Scientist: The target is a STAS domain-containing protein from Roseateles, possibly just one domain of it. Its sequence is MPMLGADDIEQTSRITELDGLLVASLAPDLGPASLQAFSAAVMARLAATPRRAMVLDCAAVLVMDTHEFARLVELGEMCRMLGTQPYLAALSPGIAIHLALTLQQTPQLRFCRDLDHARSLVQQELA

The starting design, a 63-residue minibinder, is MKTIKELLKELKEYASKRPGDIDVDEFLEGLKELKELAKENDQTNIYDWLAEVVDYLEDVKND

Where does it sit?

Colleague: Against a largely nonpolar target helix, from Pro93 to Leu101, the neighboring loops, and a strand carrying Phe111 and Cys112. Every structure here is modeled, so each binding effect is a prediction.

Scientist: Binder Asn45, in helix 3, grazes target Thr106. Does phenylalanine in its place undermine what the parent, our best design so far, does well?

Colleague: Yes, it is predicted to. The ring rests against target Gln105, perhaps a poor reward for putting a greasy group beside a polar loop.

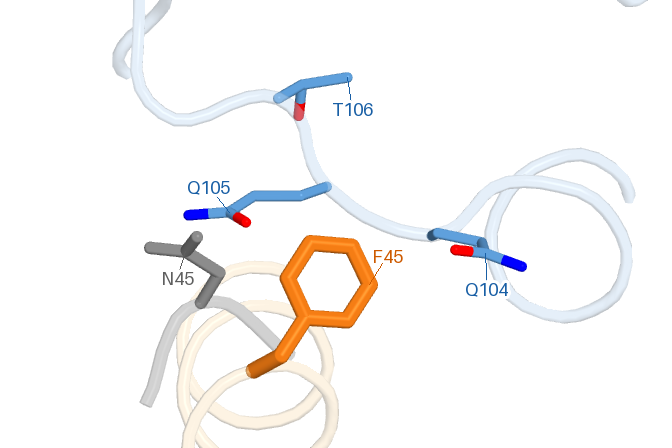
Phenylalanine in place of binder Asn45, near target Gln104, Gln105 and Thr106, with the old side chain gray, the new orange and target residues blue. Each close-up shows one of several predicted models, with close polar atoms joined by dashes; the text counts only contacts that most of the models share.

Scientist: Binder Ala15, in helix 1, brushes target Leu101. Does a variant with isoleucine there retain less affinity?

Colleague: Far less, by prediction, and it has no reliable pose. Isoleucine branches right beside the backbone, which may be awkward here.

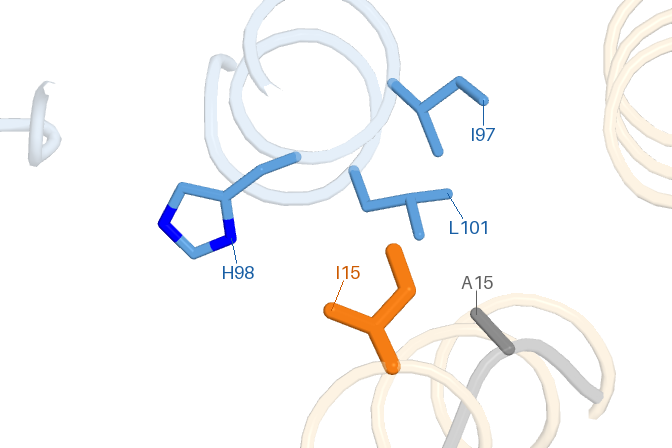
Isoleucine in place of binder Ala15, near target Ile97, His98 and Leu101.

Scientist: Give a verdict on serine in place of binder Ile46, a helix 3 residue just reaching target Leu103: tighter, looser or the same?

Colleague: Predicted looser, with uncertain placement. So light a contact hardly explains that; isoleucine may also support the binder's own fold.

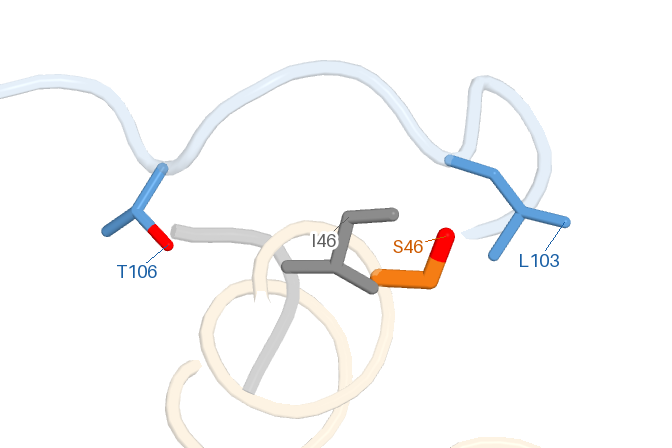
Serine in place of binder Ile46, near target Leu103 and Thr106.

Scientist: Binder Leu57, in helix 3, lies against target Pro93 and Ile97. Does tyrosine there strengthen binding?

Colleague: No, predicted binding gets much weaker, and no convincing pose emerges. The ring is probably too bulky for a spot leucine fits.

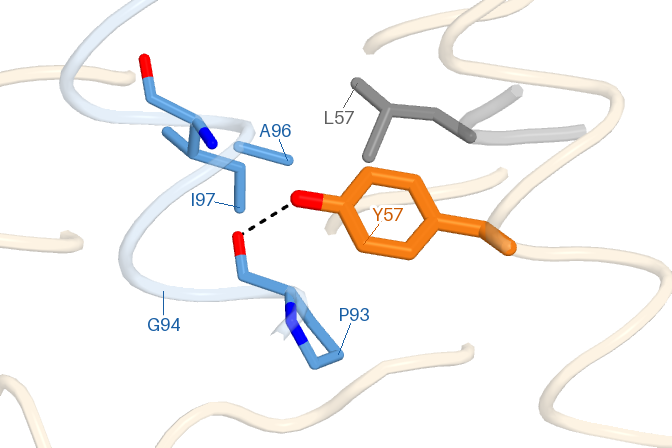
Tyrosine in place of binder Leu57, near target Pro93, Gly94, Ala96 and Ile97.

Scientist: Binder Leu8, in helix 1, touches target Leu101 and Leu103. Binder Tyr56, in helix 3, contacts target Leu91, Ala96, Phe111 and Cys112, and hydrogen-bonds to Leu91's backbone. Do aspartate in place of Leu8 and glutamine in place of Tyr56 together undermine the parent?

Colleague: Yes, severely in the prediction, leaving no dependable pose. Losing the well-nested ring is a plausible cause, but the aspartate could contribute.

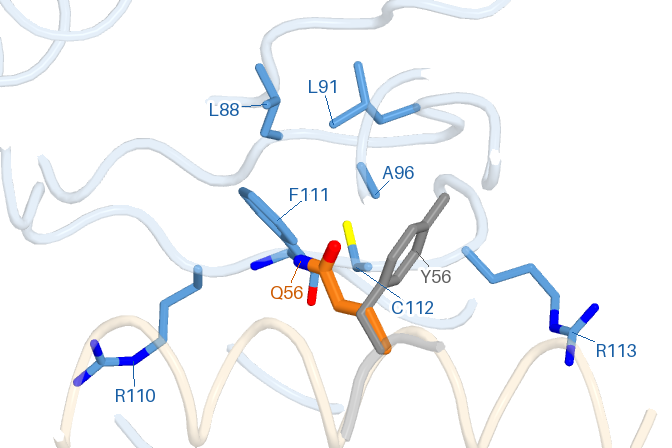
Glutamine in place of binder Tyr56, overlaid on the parent's pose, near target Leu91, Ala96, Phe111 and Cys112.

Scientist: Binder Phe27, in helix 2, covers target Ile97 and Leu101. Does a tyrosine variant retain less affinity?

Colleague: Yes, it is expected to retain less, and its placement is unclear. The added hydroxyl may lack room on an already large ring.

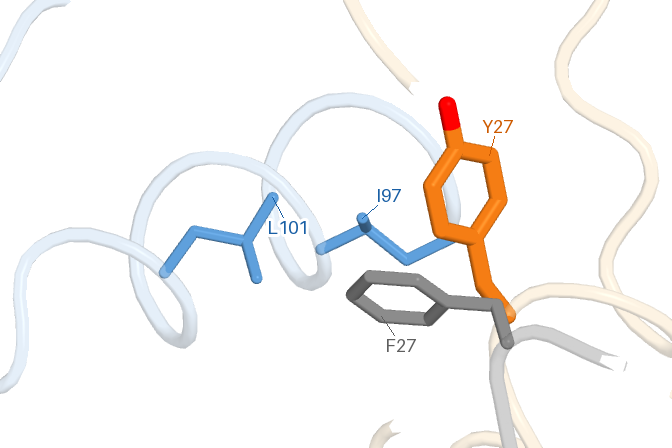
Tyrosine in place of binder Phe27, near target Ile97 and Leu101.

Scientist: What is the verdict on serine in place of that Phe27, together with tyrosine in place of binder Leu50, which meets target Leu103 from helix 3?

Colleague: Predicted tighter, so this becomes the parent. Ser27 keeps the Ile97 contact, while Tyr50 skims target Ala100 and Gln104. Binder Val24 now reaches Ile97, and binder Trp49 adds contact with target Gln105 and a hydrogen bond to Leu103's backbone. Binder Glu52 and Val60 lose their packing against target Arg110 and Pro93, respectively. Redistributing bulk may let the binder settle differently, though neither substitution can be credited alone.

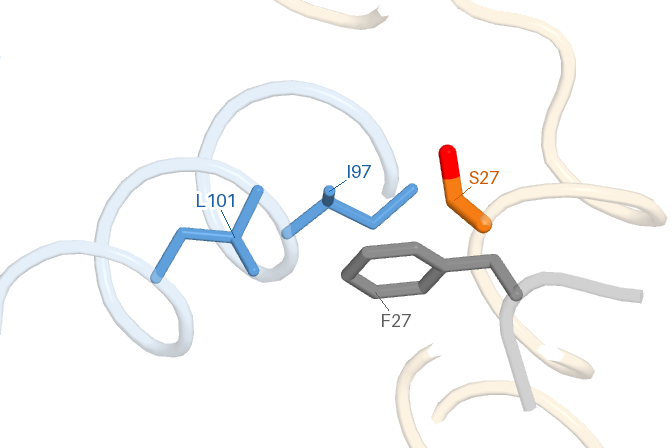
Serine in place of binder Phe27, near target Ile97 and Leu101.

Scientist: Binder Leu31, in helix 2, sits against target Ala100. Does alanine there strengthen binding?

Colleague: No, modeled binding falls sharply, with no trustworthy pose. Target alanine offers only a methyl group, so the binder probably needs leucine's reach to fill the gap.

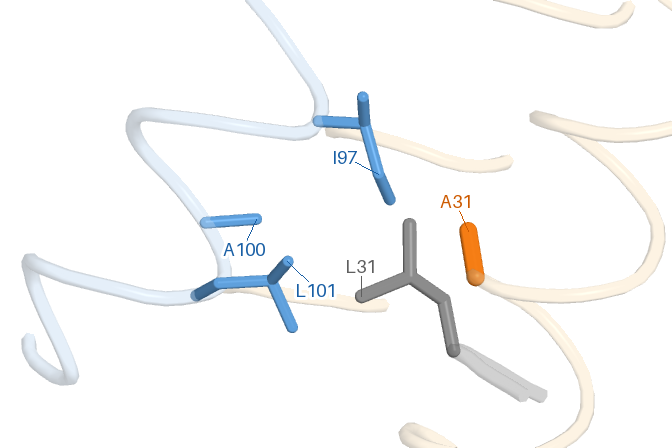
Alanine in place of binder Leu31, near target Ile97, Ala100 and Leu101.

Scientist: Does tryptophan in place of binder Tyr56, with its hydrogen bond to target Leu91 and its nonpolar neighbors, undermine the parent?

Colleague: Yes, heavily, according to the prediction, and the pose is unresolved. Being aromatic seems insufficient: tryptophan is wider and lacks the hydroxyl suited to that bond.

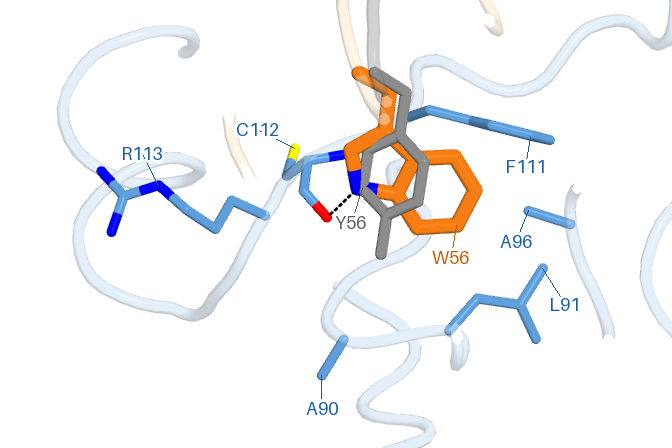
Tryptophan in place of binder Tyr56, near target Leu91, Ala96, Phe111 and Cys112.

Scientist: Binder Glu36, in helix 2, has no lasting contact with the target. Does a glutamine variant retain less affinity?

Colleague: No, predicted affinity is about the same, and the parent stays. Glutamine also sits clear of the target, which probably explains it, although binder Val53 loses contact with target Ala96.

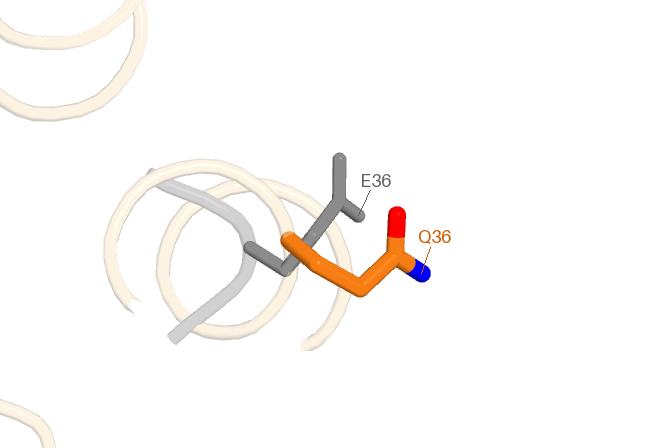
Glutamine in place of binder Glu36, with no target residue close enough to draw.

Scientist: Binder Glu52, in helix 3, hydrogen-bonds to target Phe111's backbone, and Tyr56 to Leu91's. What is the verdict on arginine in place of both?

Colleague: Predicted far looser, without a credible pose. The tyrosine's fit is gone again, and positive charges near target Arg110 and Arg113 may add repulsion. Those effects can't be separated.

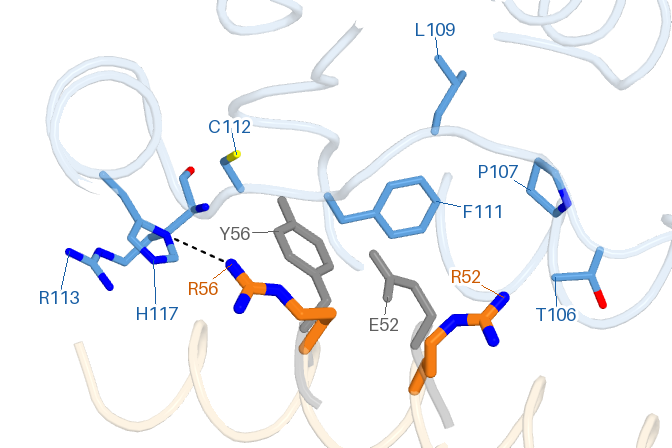
Arginines in place of binder Glu52 and Tyr56, near target Thr106, Phe111, Cys112 and Arg113.

Scientist: Back at binder Ala15, which brushes target Leu101, does asparagine strengthen binding?

Colleague: Yes, it is predicted to, and we carry it forward. Asn15 lightly touches both Ile97 and Leu101 on the target. That hardly explains the gain, though asparagine may add reach without isoleucine's branching beside the backbone.

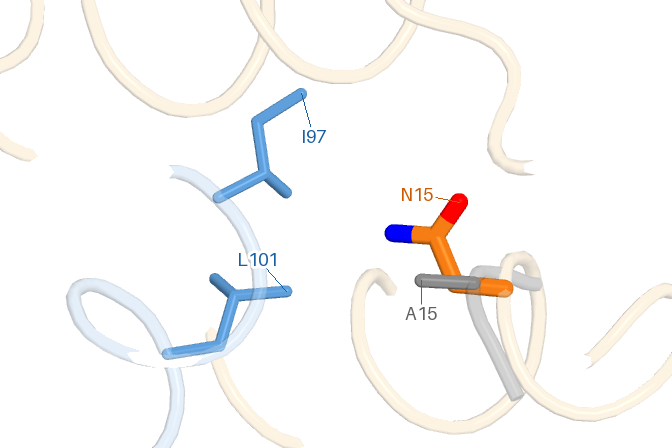
Asparagine in place of binder Ala15, near target Ile97 and Leu101.

Scientist: Binder Trp49, in helix 3, contacts target Leu99, Ala100, Leu103, Gln105, Thr106, Pro107 and Phe111, and hydrogen-bonds to Leu103's backbone. The binder's terminal Asp63 forms a salt bridge with target Arg113, close to the like-charged Asp114. Do threonine in place of Trp49 and alanine in place of Asp63 undermine the parent?

Colleague: Yes, the predicted loss is large. Thr49 makes only a hydrogen bond to Thr106's backbone, and Ala63 just grazes Arg113. Both the ring's broad coverage and the salt bridge vanish, and either could matter.

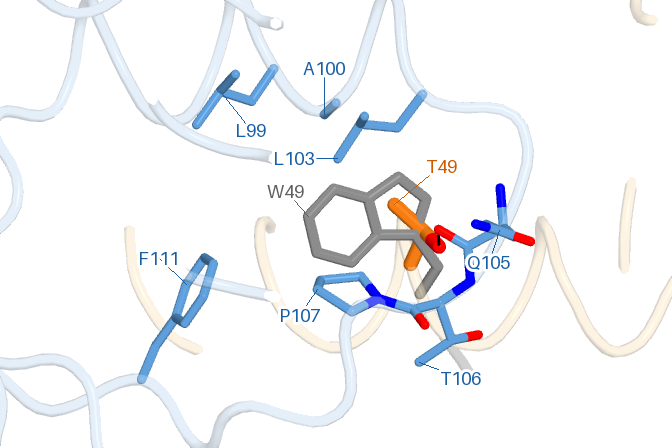
Threonine in place of binder Trp49, near target Leu99, Ala100, Leu103, Pro107 and Phe111.

Scientist: Binder Lys12, in helix 1, leans on target Leu101 and hydrogen-bonds to its backbone. Does an arginine variant retain less affinity?

Colleague: No, it is expected to retain about the same, so lysine stays. Arginine keeps the contact without the bond, and binder Glu52 stops packing against target Phe111. Either long side chain seems able to cover Leu101.

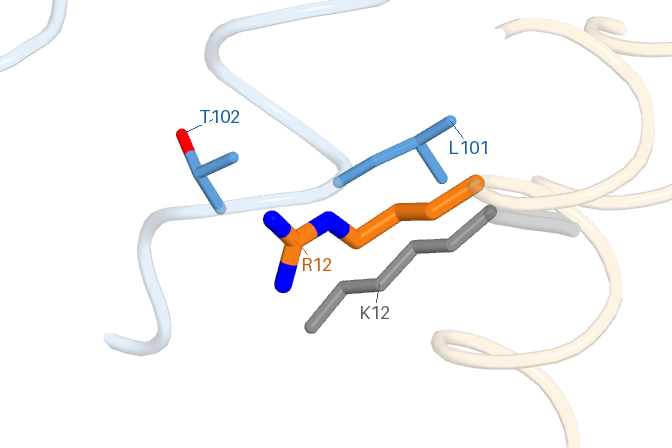
Arginine in place of binder Lys12, near target Leu101 and Thr102.

Scientist: Binder Glu52 currently makes a salt bridge with target Arg110, touches Phe111 and hydrogen-bonds to its backbone. What is the verdict on isoleucine there?

Colleague: Tighter in the prediction, making this the parent. Ile52 trades those contacts for packing against target Thr106. Polar groups pay for shedding water, so the glutamate's bonds may be worth less than they look.

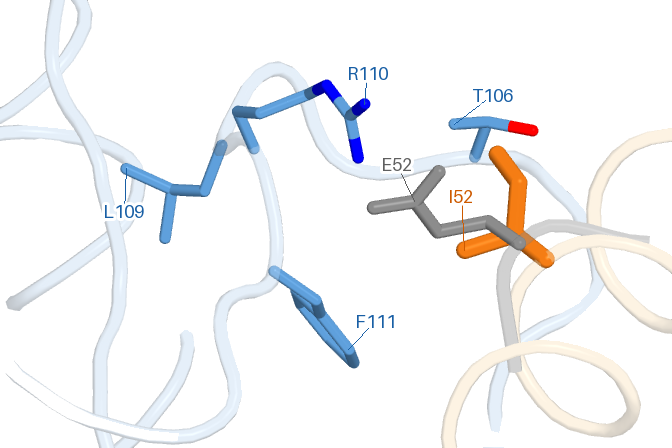
Isoleucine in place of binder Glu52, near target Thr106, Arg110 and Phe111.

Scientist: Binder Leu8 now rests on target Leu101. Does arginine there strengthen binding?

Colleague: No, predicted binding stays about the same, and we keep leucine. Arginine touches Leu101 and also target Gln104. Its carbon stem may stand in for leucine, as the short aspartate tried earlier could hardly do.

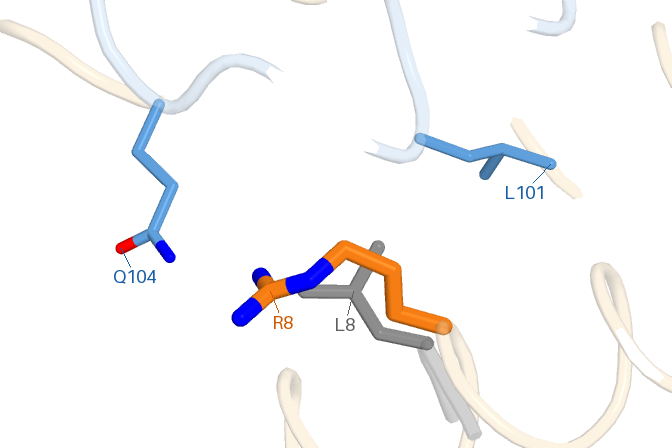
Arginine in place of binder Leu8, near target Leu101 and Gln104.

Scientist: In helix 3, binder Tyr50 skims target Ala100, and binder Asp59 lies against target Arg113 in a salt bridge. Does glutamate in place of both undermine the parent?

Colleague: Yes, greatly by prediction, and the placement becomes unreliable. Position 59 keeps its charge, so I suspect the new charge at 50, beside nonpolar surface, though the longer acid at 59 could also misfit.

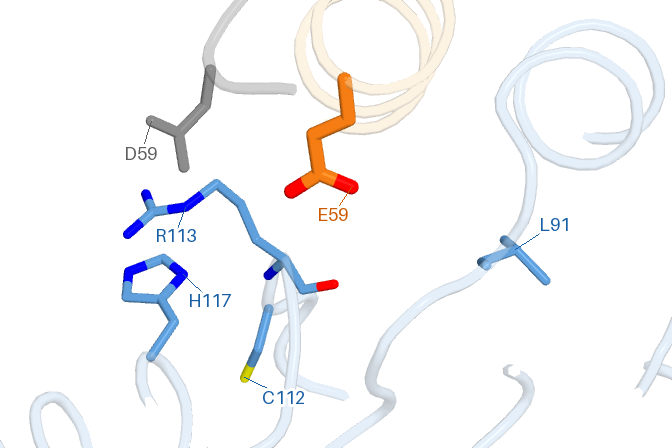
Glutamate in place of binder Asp59, overlaid on the parent's pose, near target Cys112, Arg113 and His117.

Scientist: Binder Trp49 spans the target from Leu99 to Phe111, with hydrogen bonds involving Leu103 and Thr106. Binder Val60, in helix 3, brushes target Pro93 and Arg113. With threonine in place of Trp49 and isoleucine in place of Val60, does the variant retain less affinity?

Colleague: Yes, modeled affinity drops. Thr49 contacts only Leu103, while Ile60 adds a faint touch on target Leu91. Binder Asn45 and Asp48 pick up Thr106, Ile52 shifts from Thr106 to Phe111, and Lys12 loses its hydrogen bond. Both Thr49 variants fare worse, which points to the missing ring without isolating it.

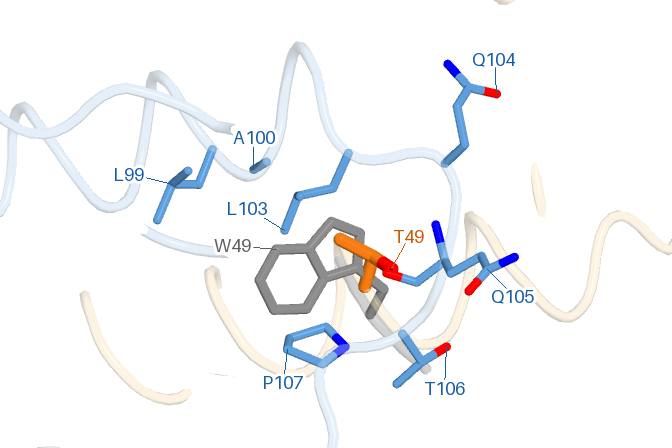
Threonine in place of binder Trp49, near target Leu99, Ala100, Leu103, Thr106 and Pro107.

Scientist: Binder Leu34, in helix 2, just reaches target Leu101, and Asp59 pairs with target Arg113. What is the verdict on isoleucine in place of Leu34 plus asparagine in place of Asp59?

Colleague: Predicted looser. Ile34 has no consistent target contact, and Asn59 reduces the salt bridge to a hydrogen bond. Binder Tyr50 gains packing and a backbone hydrogen bond at target Ala100, and Leu8 reaches target Gln104. Binder Val53 loses target Ala96, while Asp63 no longer crowds target Asp114. The lost charge pairing may outweigh the gains, but Ile34 could share responsibility.

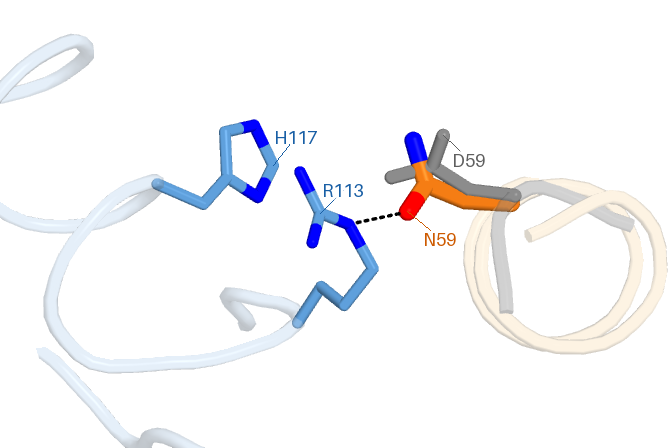
Asparagine in place of binder Asp59, near target Arg113 and His117.

Scientist: Which design comes out best overall?

Colleague: The one carrying Asn15, Ser27, Tyr50 and Ile52. It is predicted to bind far better than the start, with a confidently modeled interface. Its sequence is MKTIKELLKELKEYNSKRPGDIDVDESLEGLKELKELAKENDQTNIYDWYAIVVDYLEDVKND

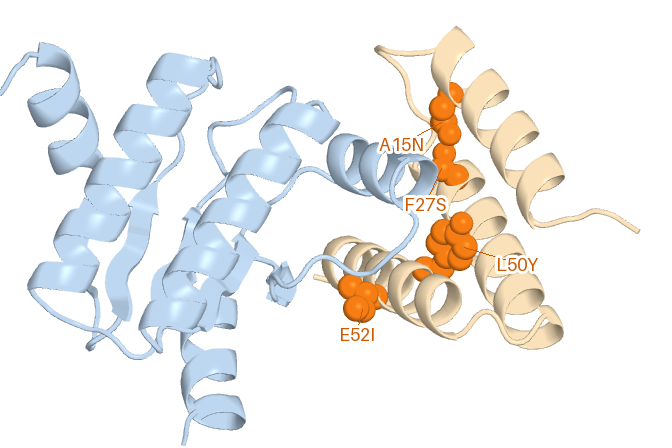
The final complex, with the target pale blue, the binder pale orange and side chains that differ from the start as orange spheres.

Scientist: So what does this target want from a binder?

Colleague: The predictions favor two aromatic anchors on helix 3: tryptophan at 49, spread across the target's helix and following loop, and tyrosine at 56, bonded to target Leu91's backbone. They favor leucines at binder positions 31 and 57, against target Ala100, Pro93 and Ile97, and long side chains at 8 and 12 over target Leu101. Aspartates at 59 and 63, facing target Arg113, look worth keeping, although they change only in paired substitutions.

Around those, the predictions prefer asparagine at 15, isoleucine at 46 and 52, and serine at 27 together with tyrosine at 50. They disfavor replacing either anchor, shrinking 31 or 46, isoleucine at 15, phenylalanine at 45, tyrosine at 27 or 57, and possibly an acid at 50. Fit appears to matter more here than added bulk or extra polar bonds.